Mutational review of a minibinder against Tatumella CpxP

The starting design was a helical minibinder of 66 residues, modelled with its first two helices against the periplasmic repressor CpxP from Tatumella. All structures here were computed, and every effect on binding came from a calculated assessment of the interface rather than an experiment.

Target sequence: MRHIIVIALSSLVFAGQVSAKCDGMMEDKMEQKIPVAADSMAQNSQNHMFDGIELSEQQRQQMRDLMYQARHVRSGMTFSDIEKMHDLETAKDFNESAVRAQVEKMAEIHASEQVEMSKVRHQMYNLLTADQKAVLQKNFELRMENIRSVSRLP

Starting design: SVEERLRRLTREAEDLEVDAFTSGDEDALAVVQAVLDAIEDAEEPDEEVIADANRRLAEHLPGYTP

Computed backbone of the complex, before any changes:
């Protein structure tokens, strides 16, 4: 159970955990695991998608519009969700089934938010010129090489 | 006017939102979005709405000047 959670949450490989424990690079490319030391770099790759891209004012206006729309369609975590977790964790008895239900609800909220963020990045990508898309691809390849470099650990 | 200044602040915050999002600065993004939400939720545009927004941006975003 915990092994599956840790593996299934390869993104759970904590950003603060710096470890030289690598699975190595001997797996087939589709199932290659990312070691703990590279996890924060992998988790943040999409957040840095547009690093180094200079935007025109027209592109900036279009991006402001996309962000406005994204803010007004978000369905996110509420204060009630935070209070519920606090109440469950400070109760006299630990109610595992109630905790699991709340954690699963919050995990689904997080997943939905990530899908919305991905949609916004896709829409922004489509505003870029061909030259800007080429820069974006080059920067992505550099980020992937950095992740592989850390994963190989001499 | 208060309305004009709030409109200018809103545009500036929207630019900060794009910058935070495209640079992957998730902490800055959260602050800017909270400020925009507070501006939009305000019942009445007044000096306090502007002052609060500027305070929150200045406290959490290095280099921000009202």
């Amino acid at each position: 159970m915990r092994h599956i959670i840790v593996i299934a949450l390869s993104s759970l490989v904590f950003a603060g955990q710096v470890s030289a424990k690598c699975d190595g690079m001997m797996e087939d490319k589709m199932e290659q695991k990312i070691p703990v030391a590279a996890d924060s770099m992998a988790q943040n790759s999409q957040n840095h998608m547009f690093d180094g891209i200079e935007l025109s004012e027209q592109q900036r206006q279009q991006m402001r519009d996309l962000m406005y729309q994204a803010r007004h369609v978000r369905s996110g975590m509420t204060f009630s969700d935070i209070e519920k977790m606090h109440d469950l964790e400070t109760a006299k008895d630990f109610n595992e089934s109630a905790v699991r239900a709340q954690v699963e609800k919050m995990a689904e909220i997080h997943a939905s938010e990530q899908v919305e963020m991905s949609k916004v990045r896709h829409q922004m990508y489509n505003l870029l010129t061909a030259d800007q898309k080429a820069v974006l691809q080059k920067n992505f390849e550099l980020r992937m090489e950095n992740i592989r470099s850390v994963s190989r650990l001499p | 006017s208060v309305e004009e200044r709030l409109r200018r602040l809103t545009r500036e915050a929207e630019d900060l939102e794009v910058d935070a999002f495209t640079s992957g600065d998730e902490d800055a993004l959260a602050v800017v979005q909270a400020v925009l939400d507070a501006i939009e939720d305000a019942e009445e545009p007044d000096e306090e709405v502007i002052a609060d927004a500027n305070r929150r941006l200045a406290e959490h975003l290095p280099g921000y000047t009202p």

On the binder's first helix, Val18 and Phe21 lay against a largely nonpolar patch formed by target Met63, Met67, Met117, Val120 and Met124, while Thr22 and Ser23 met the target loop running from His48 to Phe50. Binder Asp15, Glu17 and Asp19 formed salt bridges among target Arg60, Arg64 and Arg71. From the second helix, binder Gln33, Leu36, Asp37 and Glu40 gathered around target Arg71. Each step was compared with the parent sequence, meaning the best design up to that point.

The first step, p.Leu36Arg on the second helix, was predicted to weaken binding greatly. Leucine had rested against target Arg71, and arginine kept that contact while bringing two positive charges together. Repulsion was a plausible cause, and nearby contacts from binder Gln33 and Glu40 were also lost.

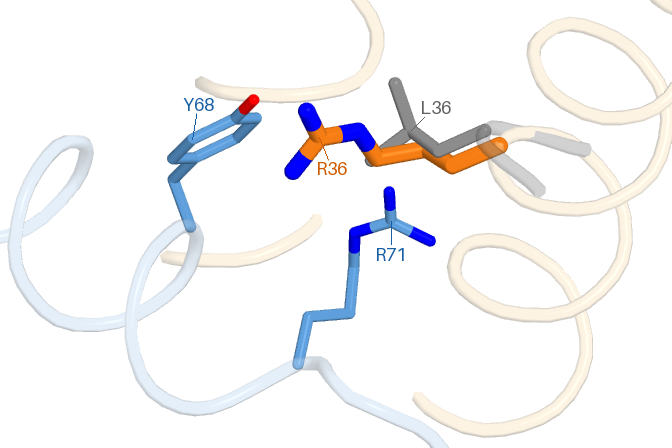
Binder p.Leu36Arg beside target Tyr68 and Arg71, with the old side chain in gray, the new one in orange and target residues in blue. Throughout, dashed lines are the polar contacts of just the one model drawn; some don't hold up in repeat predictions, and the text doesn't count them.

With p.Arg11Lys on the first helix, predicted binding was essentially unchanged. Like arginine, lysine lay against target Arg64 despite their matching charges. It added a salt bridge to target Glu57, but small contacts disappeared elsewhere, and the parent sequence was retained.

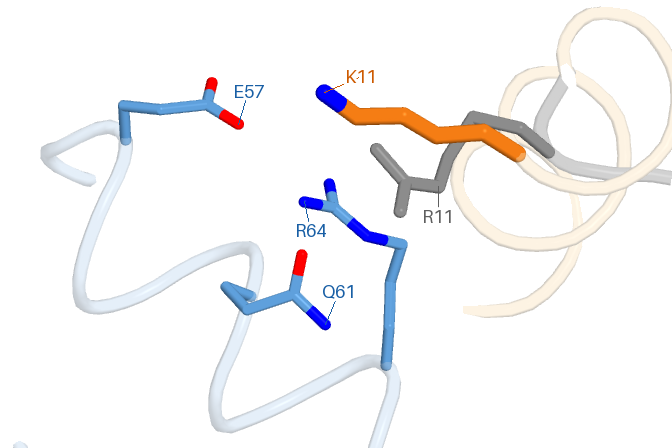
Binder p.Arg11Lys with target Glu57, Gln61 and Arg64.

The mutation p.Arg11Leu ranked about level with the parent sequence. Leucine preserved the packing on target Arg64 and removed the like-charge pairing. The lack of benefit suggested that charge mattered little here, and Arg11 stayed.

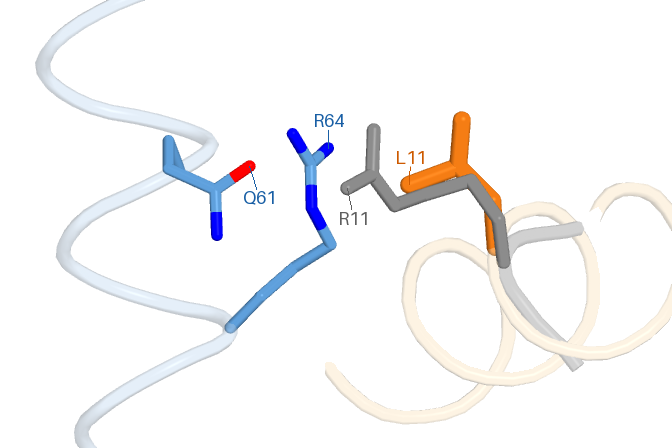
Binder p.Arg11Leu with target Gln61 and Arg64.

Predicted affinity fell with p.Phe21Lys. The aromatic ring had lain among target Met67, Met117, Val120, Arg121 and Met124. Lysine kept only the packing on Met67 and Met124, its charge sat near Arg121, and the pose shifted. A slender cation appeared to be a poor substitute for a broad ring on this greasy surface.

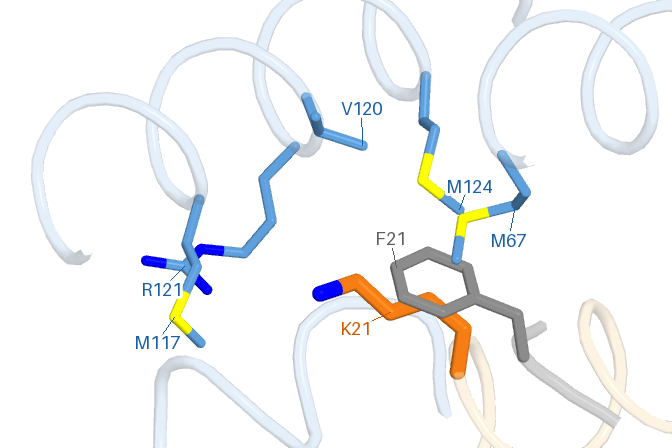
Binder p.Phe21Lys with target Met67, Met117, Val120, Arg121 and Met124.

At the end of the first helix, p.Ser23Asp improved predicted binding. Serine had made a hydrogen bond from its backbone to target His48. Aspartate packed against that histidine and made a backbone-to-backbone bond with it. The closer fit may have outweighed both the nearby negative charge of target Asp51 and the loss of hydrogen bonds to target Asn47. This design became the parent sequence.

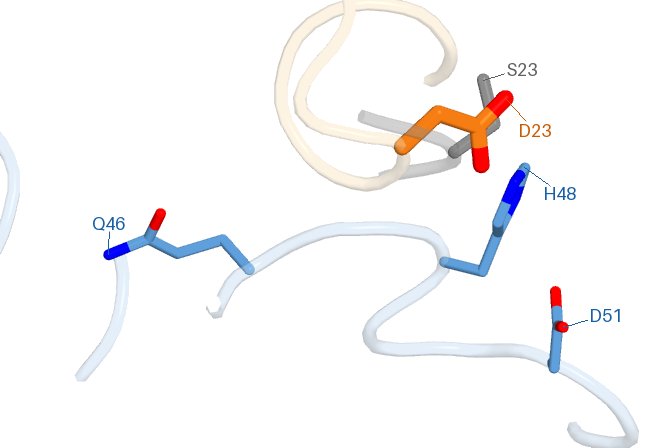
Binder p.Ser23Asp with target Gln46, His48 and Asp51.

The variant p.Glu17Asn was expected to be a weaker binder. Both side chains touched target Met67, but the shorter, neutral asparagine gave up the salt bridge to target Arg71, a likely reason for the decline. The backbone bond between binder Asp23 and target His48 went too.

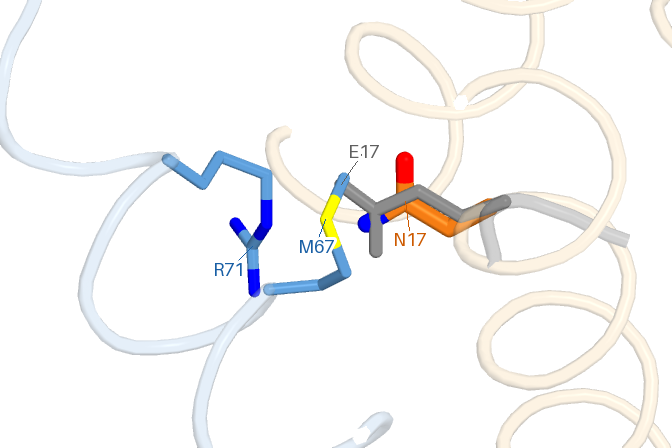
Binder p.Glu17Asn with target Met67 and Arg71.

Next came p.Leu36Ile/p.Glu40Gln, which ranked far worse. Isoleucine still packed on target Arg71, whereas glutamine only grazed it, losing glutamate's salt bridge there and its hydrogen bond to target His72. Binder Asp37 also lost its bridge to Arg71. Poorer charge pairing could explain the result, although the two mutations were not separated.

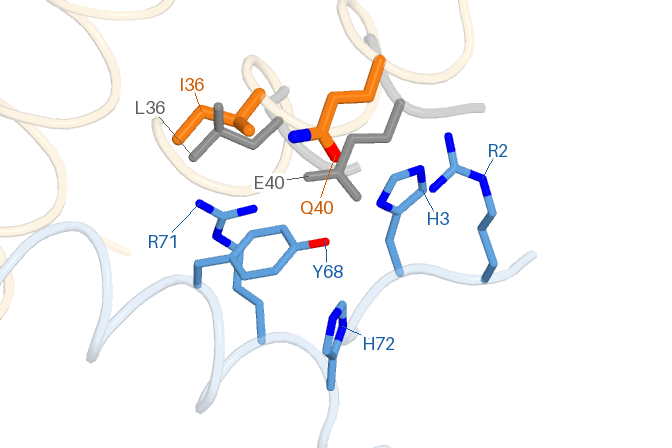
Binder p.Leu36Ile/p.Glu40Gln near target Tyr68, Arg71 and His72.

Predicted affinity rose with p.Thr22Phe/p.Glu26Asp. Threonine had touched target Phe50 and made a backbone bond with target Met49. Phenylalanine reached across target Met49, Phe50, Arg121, Met124, Tyr125 and Leu136, spanning the loop and the neighbouring helices. On the second helix, Asp26 made no lasting contact, where glutamate had paired with target Arg2. The pose shifted, and binder Val18 gained packing on target Met67 and Met124. Greater nonpolar burial was an attractive explanation, but this step could not divide the credit. Both mutations entered the parent sequence.

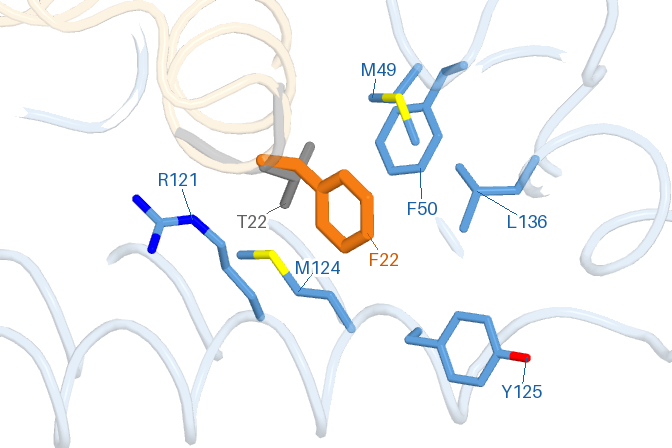
Binder p.Thr22Phe with target Met49, Phe50, Arg121, Met124, Tyr125 and Leu136, the old binder laid onto the new pose.

The pair p.Asp19Glu/p.Phe22Leu sharply reduced predicted binding. Glutamate did not maintain aspartate's salt bridge to target Arg60. Leucine touched target Phe50, Met63 and Met124 but left much of the ring's footprint uncovered, and the pose moved. Either mutation could have contributed, and renewed second-helix contacts with target Arg71 did not compensate.

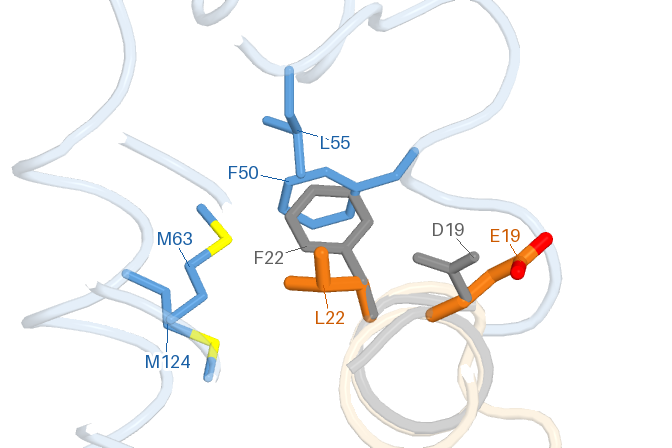
Binder p.Asp19Glu/p.Phe22Leu with target Phe50, Leu55, Met63 and Met124, the old binder laid onto the new pose.

On its own, p.Phe22Pro was predicted to make a much weaker binder. Proline stayed by the target loop, packing on Phe50 and making a backbone bond with Met49, but it did not reach the helical residues that phenylalanine had covered. As the pose shifted, binder Val18 lost target Met67 and Met124. The lost packing probably mattered, and proline may also have strained the helix.

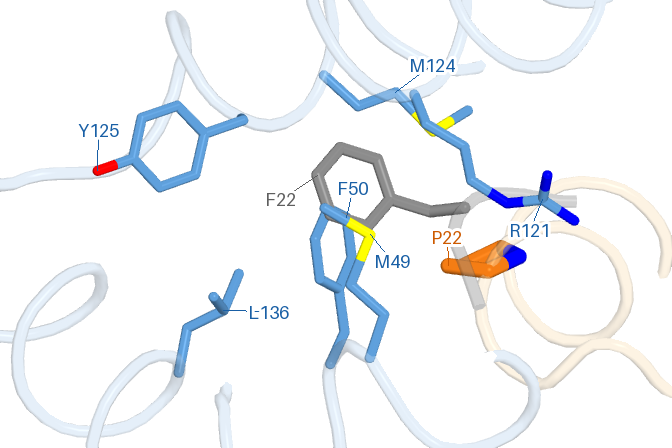
Binder p.Phe22Pro with target Met49, Phe50, Arg121, Met124, Tyr125 and Leu136.

For p.Phe22Glu/p.Pro62Gln, predicted affinity fell steeply. The binder adopted a different pose, with Glu22 contacting target Leu55 and pairing with target Arg60 instead of occupying the aromatic site. Binder position 62, in a loop, had no persistent contact before or after. The cost of burying a carboxylate may have driven the move, though an indirect effect of the loop mutation remained possible.

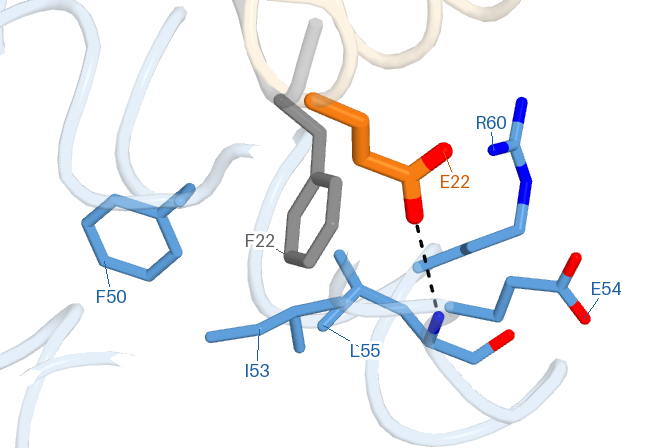
Binder p.Phe22Glu with target Phe50, Leu55 and Arg60, the old binder laid onto the new pose.

The combination p.Glu17Val/p.Asp19Leu ranked far below the parent sequence. Valine kept the contact with target Met67 and leucine found target Phe50, but the salt bridges to target Arg71 and Arg60 were gone and the pose shifted. Nonpolar packing seemed unable to replace the acids, whose separate contributions were unresolved.

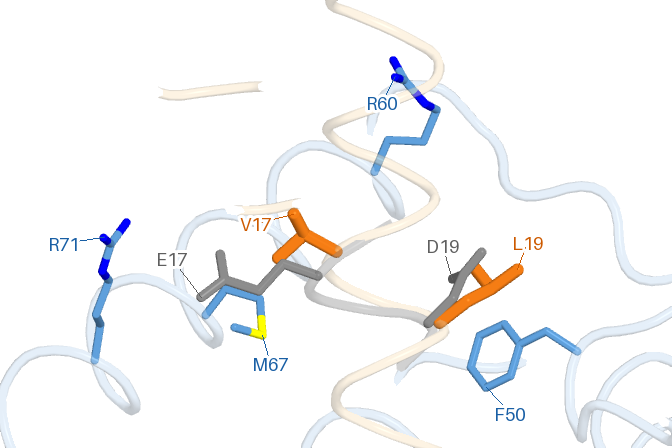
Binder p.Glu17Val/p.Asp19Leu with target Phe50, Arg60, Met67 and Arg71.

The single mutation p.Phe22Met was predicted to weaken binding substantially. Of the ring's partners, methionine retained only target Phe50 and Met124, and in the shifted pose binder Asp23 lost its hold on target His48. Hydrophobicity alone thus appeared insufficient, and the site seemed to need the breadth and rigidity of the ring.

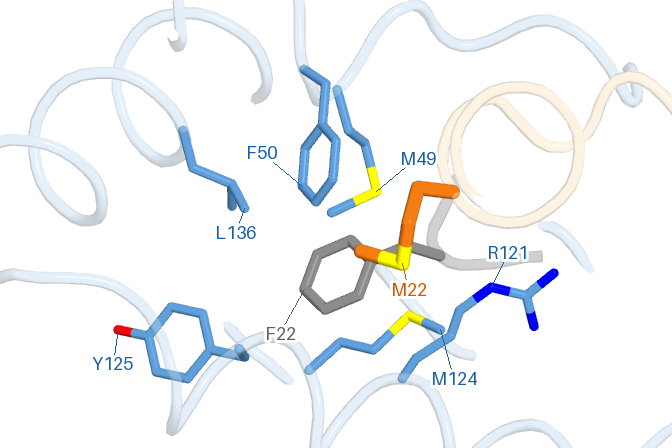
Binder p.Phe22Met with target Met49, Phe50, Arg121, Met124, Tyr125 and Leu136.

With p.Glu17Asp/p.Asp26Asn, predicted binding was reduced. Asp17 preserved both the packing on target Met67 and the salt bridge to target Arg71, while Asn26 gained a hydrogen bond to target Ser10. These contacts did not explain the decline, and neither mutation could be singled out.

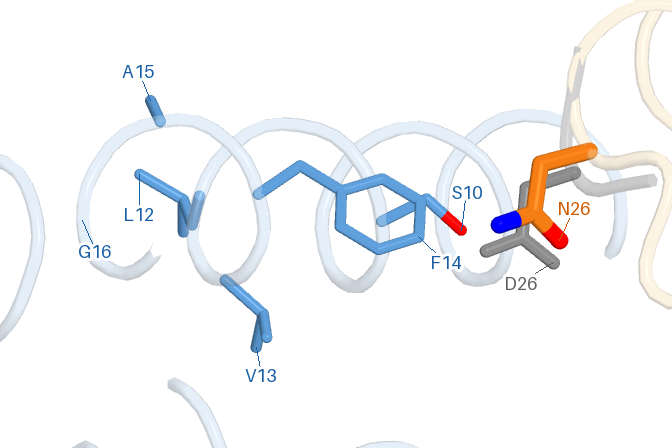
Binder p.Asp26Asn near target Ser10 and Leu12 through Gly16.

After p.Asp15Gln, predicted affinity held roughly steady. Aspartate had packed on target Arg60 and paired with target Arg64, whereas glutamine merely brushed target Phe50, Leu55 and Arg60. The pose shifted and binder Glu14 took up a salt bridge to Arg64, which may have covered the loss. The parent sequence kept Asp15.

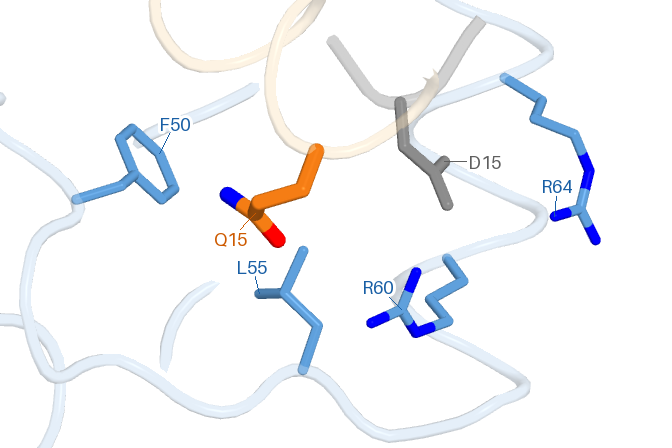
Binder p.Asp15Gln with target Phe50, Leu55, Arg60 and Arg64.

The variant p.Glu17Ile was expected to be a far weaker binder. Isoleucine packed on target Met67 but could not pair with target Arg71, and the pose shifted, moving binder Arg11 from target Arg64 toward Arg60. Together with the asparagine result, this suggested that glutamate's charge was valuable here.

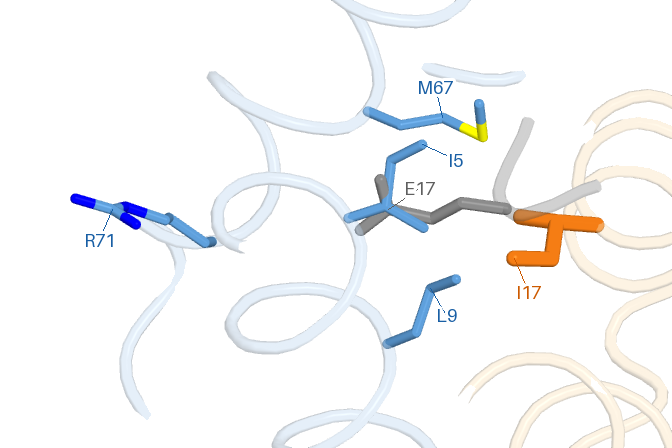
Binder p.Glu17Ile with target Met67 and Arg71.

Predicted binding dropped markedly with p.Glu17Leu/p.Asp26Leu. Leu17 likewise kept target Met67, lost the bridge to target Arg71 and came with a similar shift. Leu26 made only glancing contact with target Gly16. The pattern resembled the isoleucine variant, although a contribution from position 26 could not be excluded.

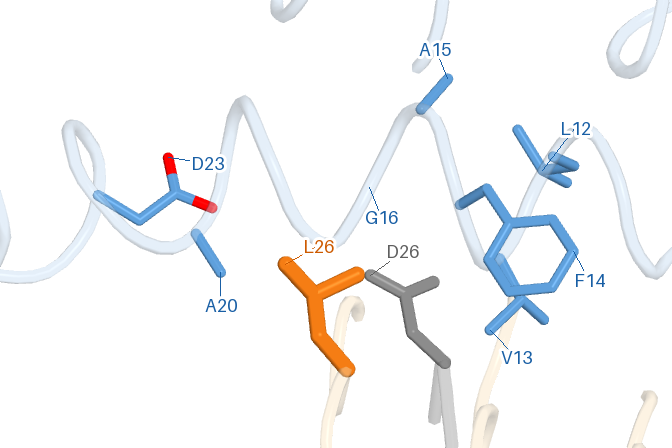
Binder p.Asp26Leu near target Leu12 through Gly16 and target Ala20.

The mutation p.Asp23Tyr ranked worse. In the parent sequence's pose, aspartate hydrogen-bonded to target His48 and the backbone of target Met49, and formed a salt bridge with target Arg143. Tyrosine only packed on Met49 and Arg143, and the pose shifted. This position appeared to favor a compact polar partner over added bulk.

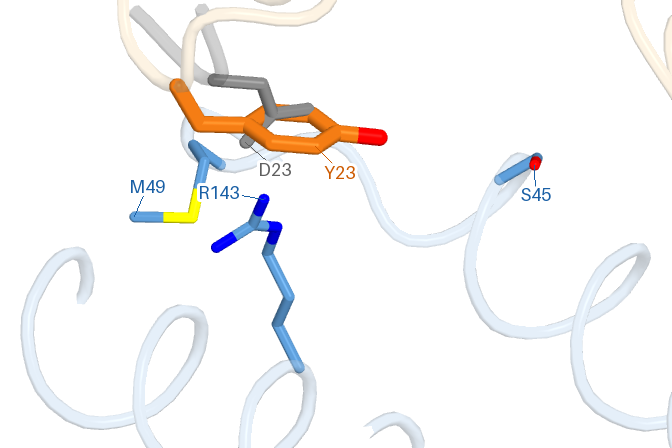
Binder p.Asp23Tyr with target Ser45, Met49 and Arg143, the old binder laid onto the new pose.

For p.Arg11Lys/p.Glu40Leu, predicted binding was about unchanged. Lysine again added a bridge to target Glu57 while remaining against target Arg64. In this pose, binder position 40 had no stable contact as either glutamate or leucine, which may explain why the acid was now dispensable. Neither mutation was kept.

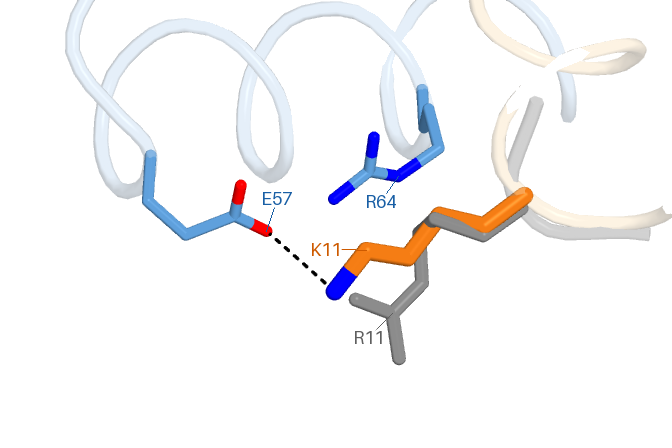
Binder p.Arg11Lys with target Glu57 and Arg64.

The best design therefore carried p.Thr22Phe/p.Ser23Asp/p.Glu26Asp. It ranked better than the start, and its interface was predicted with confidence.

Final design: SVEERLRRLTREAEDLEVDAFFDGDDDALAVVQAVLDAIEDAEEPDEEVIADANRRLAEHLPGYTP

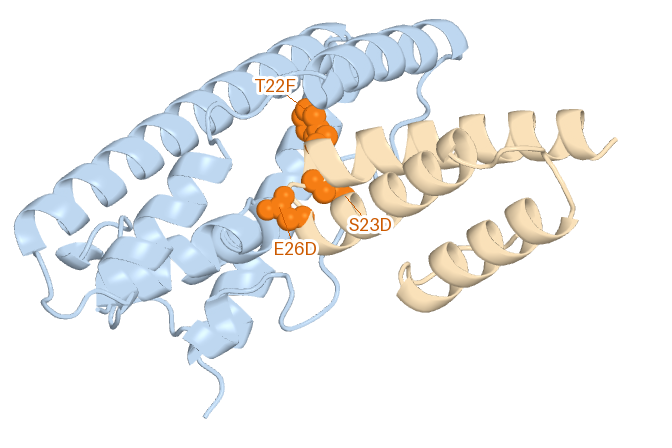
The final complex, with the target in pale blue, the binder in pale orange and side chains that differ from the start as orange spheres.

Overall, the predictions favored an interface carried by the binder's first helix, with a nonpolar centre and acidic edges. At the centre, Val18 and Phe21 covered the target's methionine-rich patch, and Phe22 filled the space between target Phe50, Met124, Tyr125 and Leu136. At the edges, the preferred residues were Glu17 facing target Arg71 and Asp23 facing target His48 and Arg143. Asp19, facing target Arg60, was also worth keeping, though it was only changed alongside other mutations. Binder positions 11 and 15 tolerated the substitutions tried, as did position 40 once it had left the interface. The predictions argued against lysine at 21, nonaromatic replacements for Phe22, uncharged residues at 17, a bulky ring at 23 and a positive charge placed against target Arg71.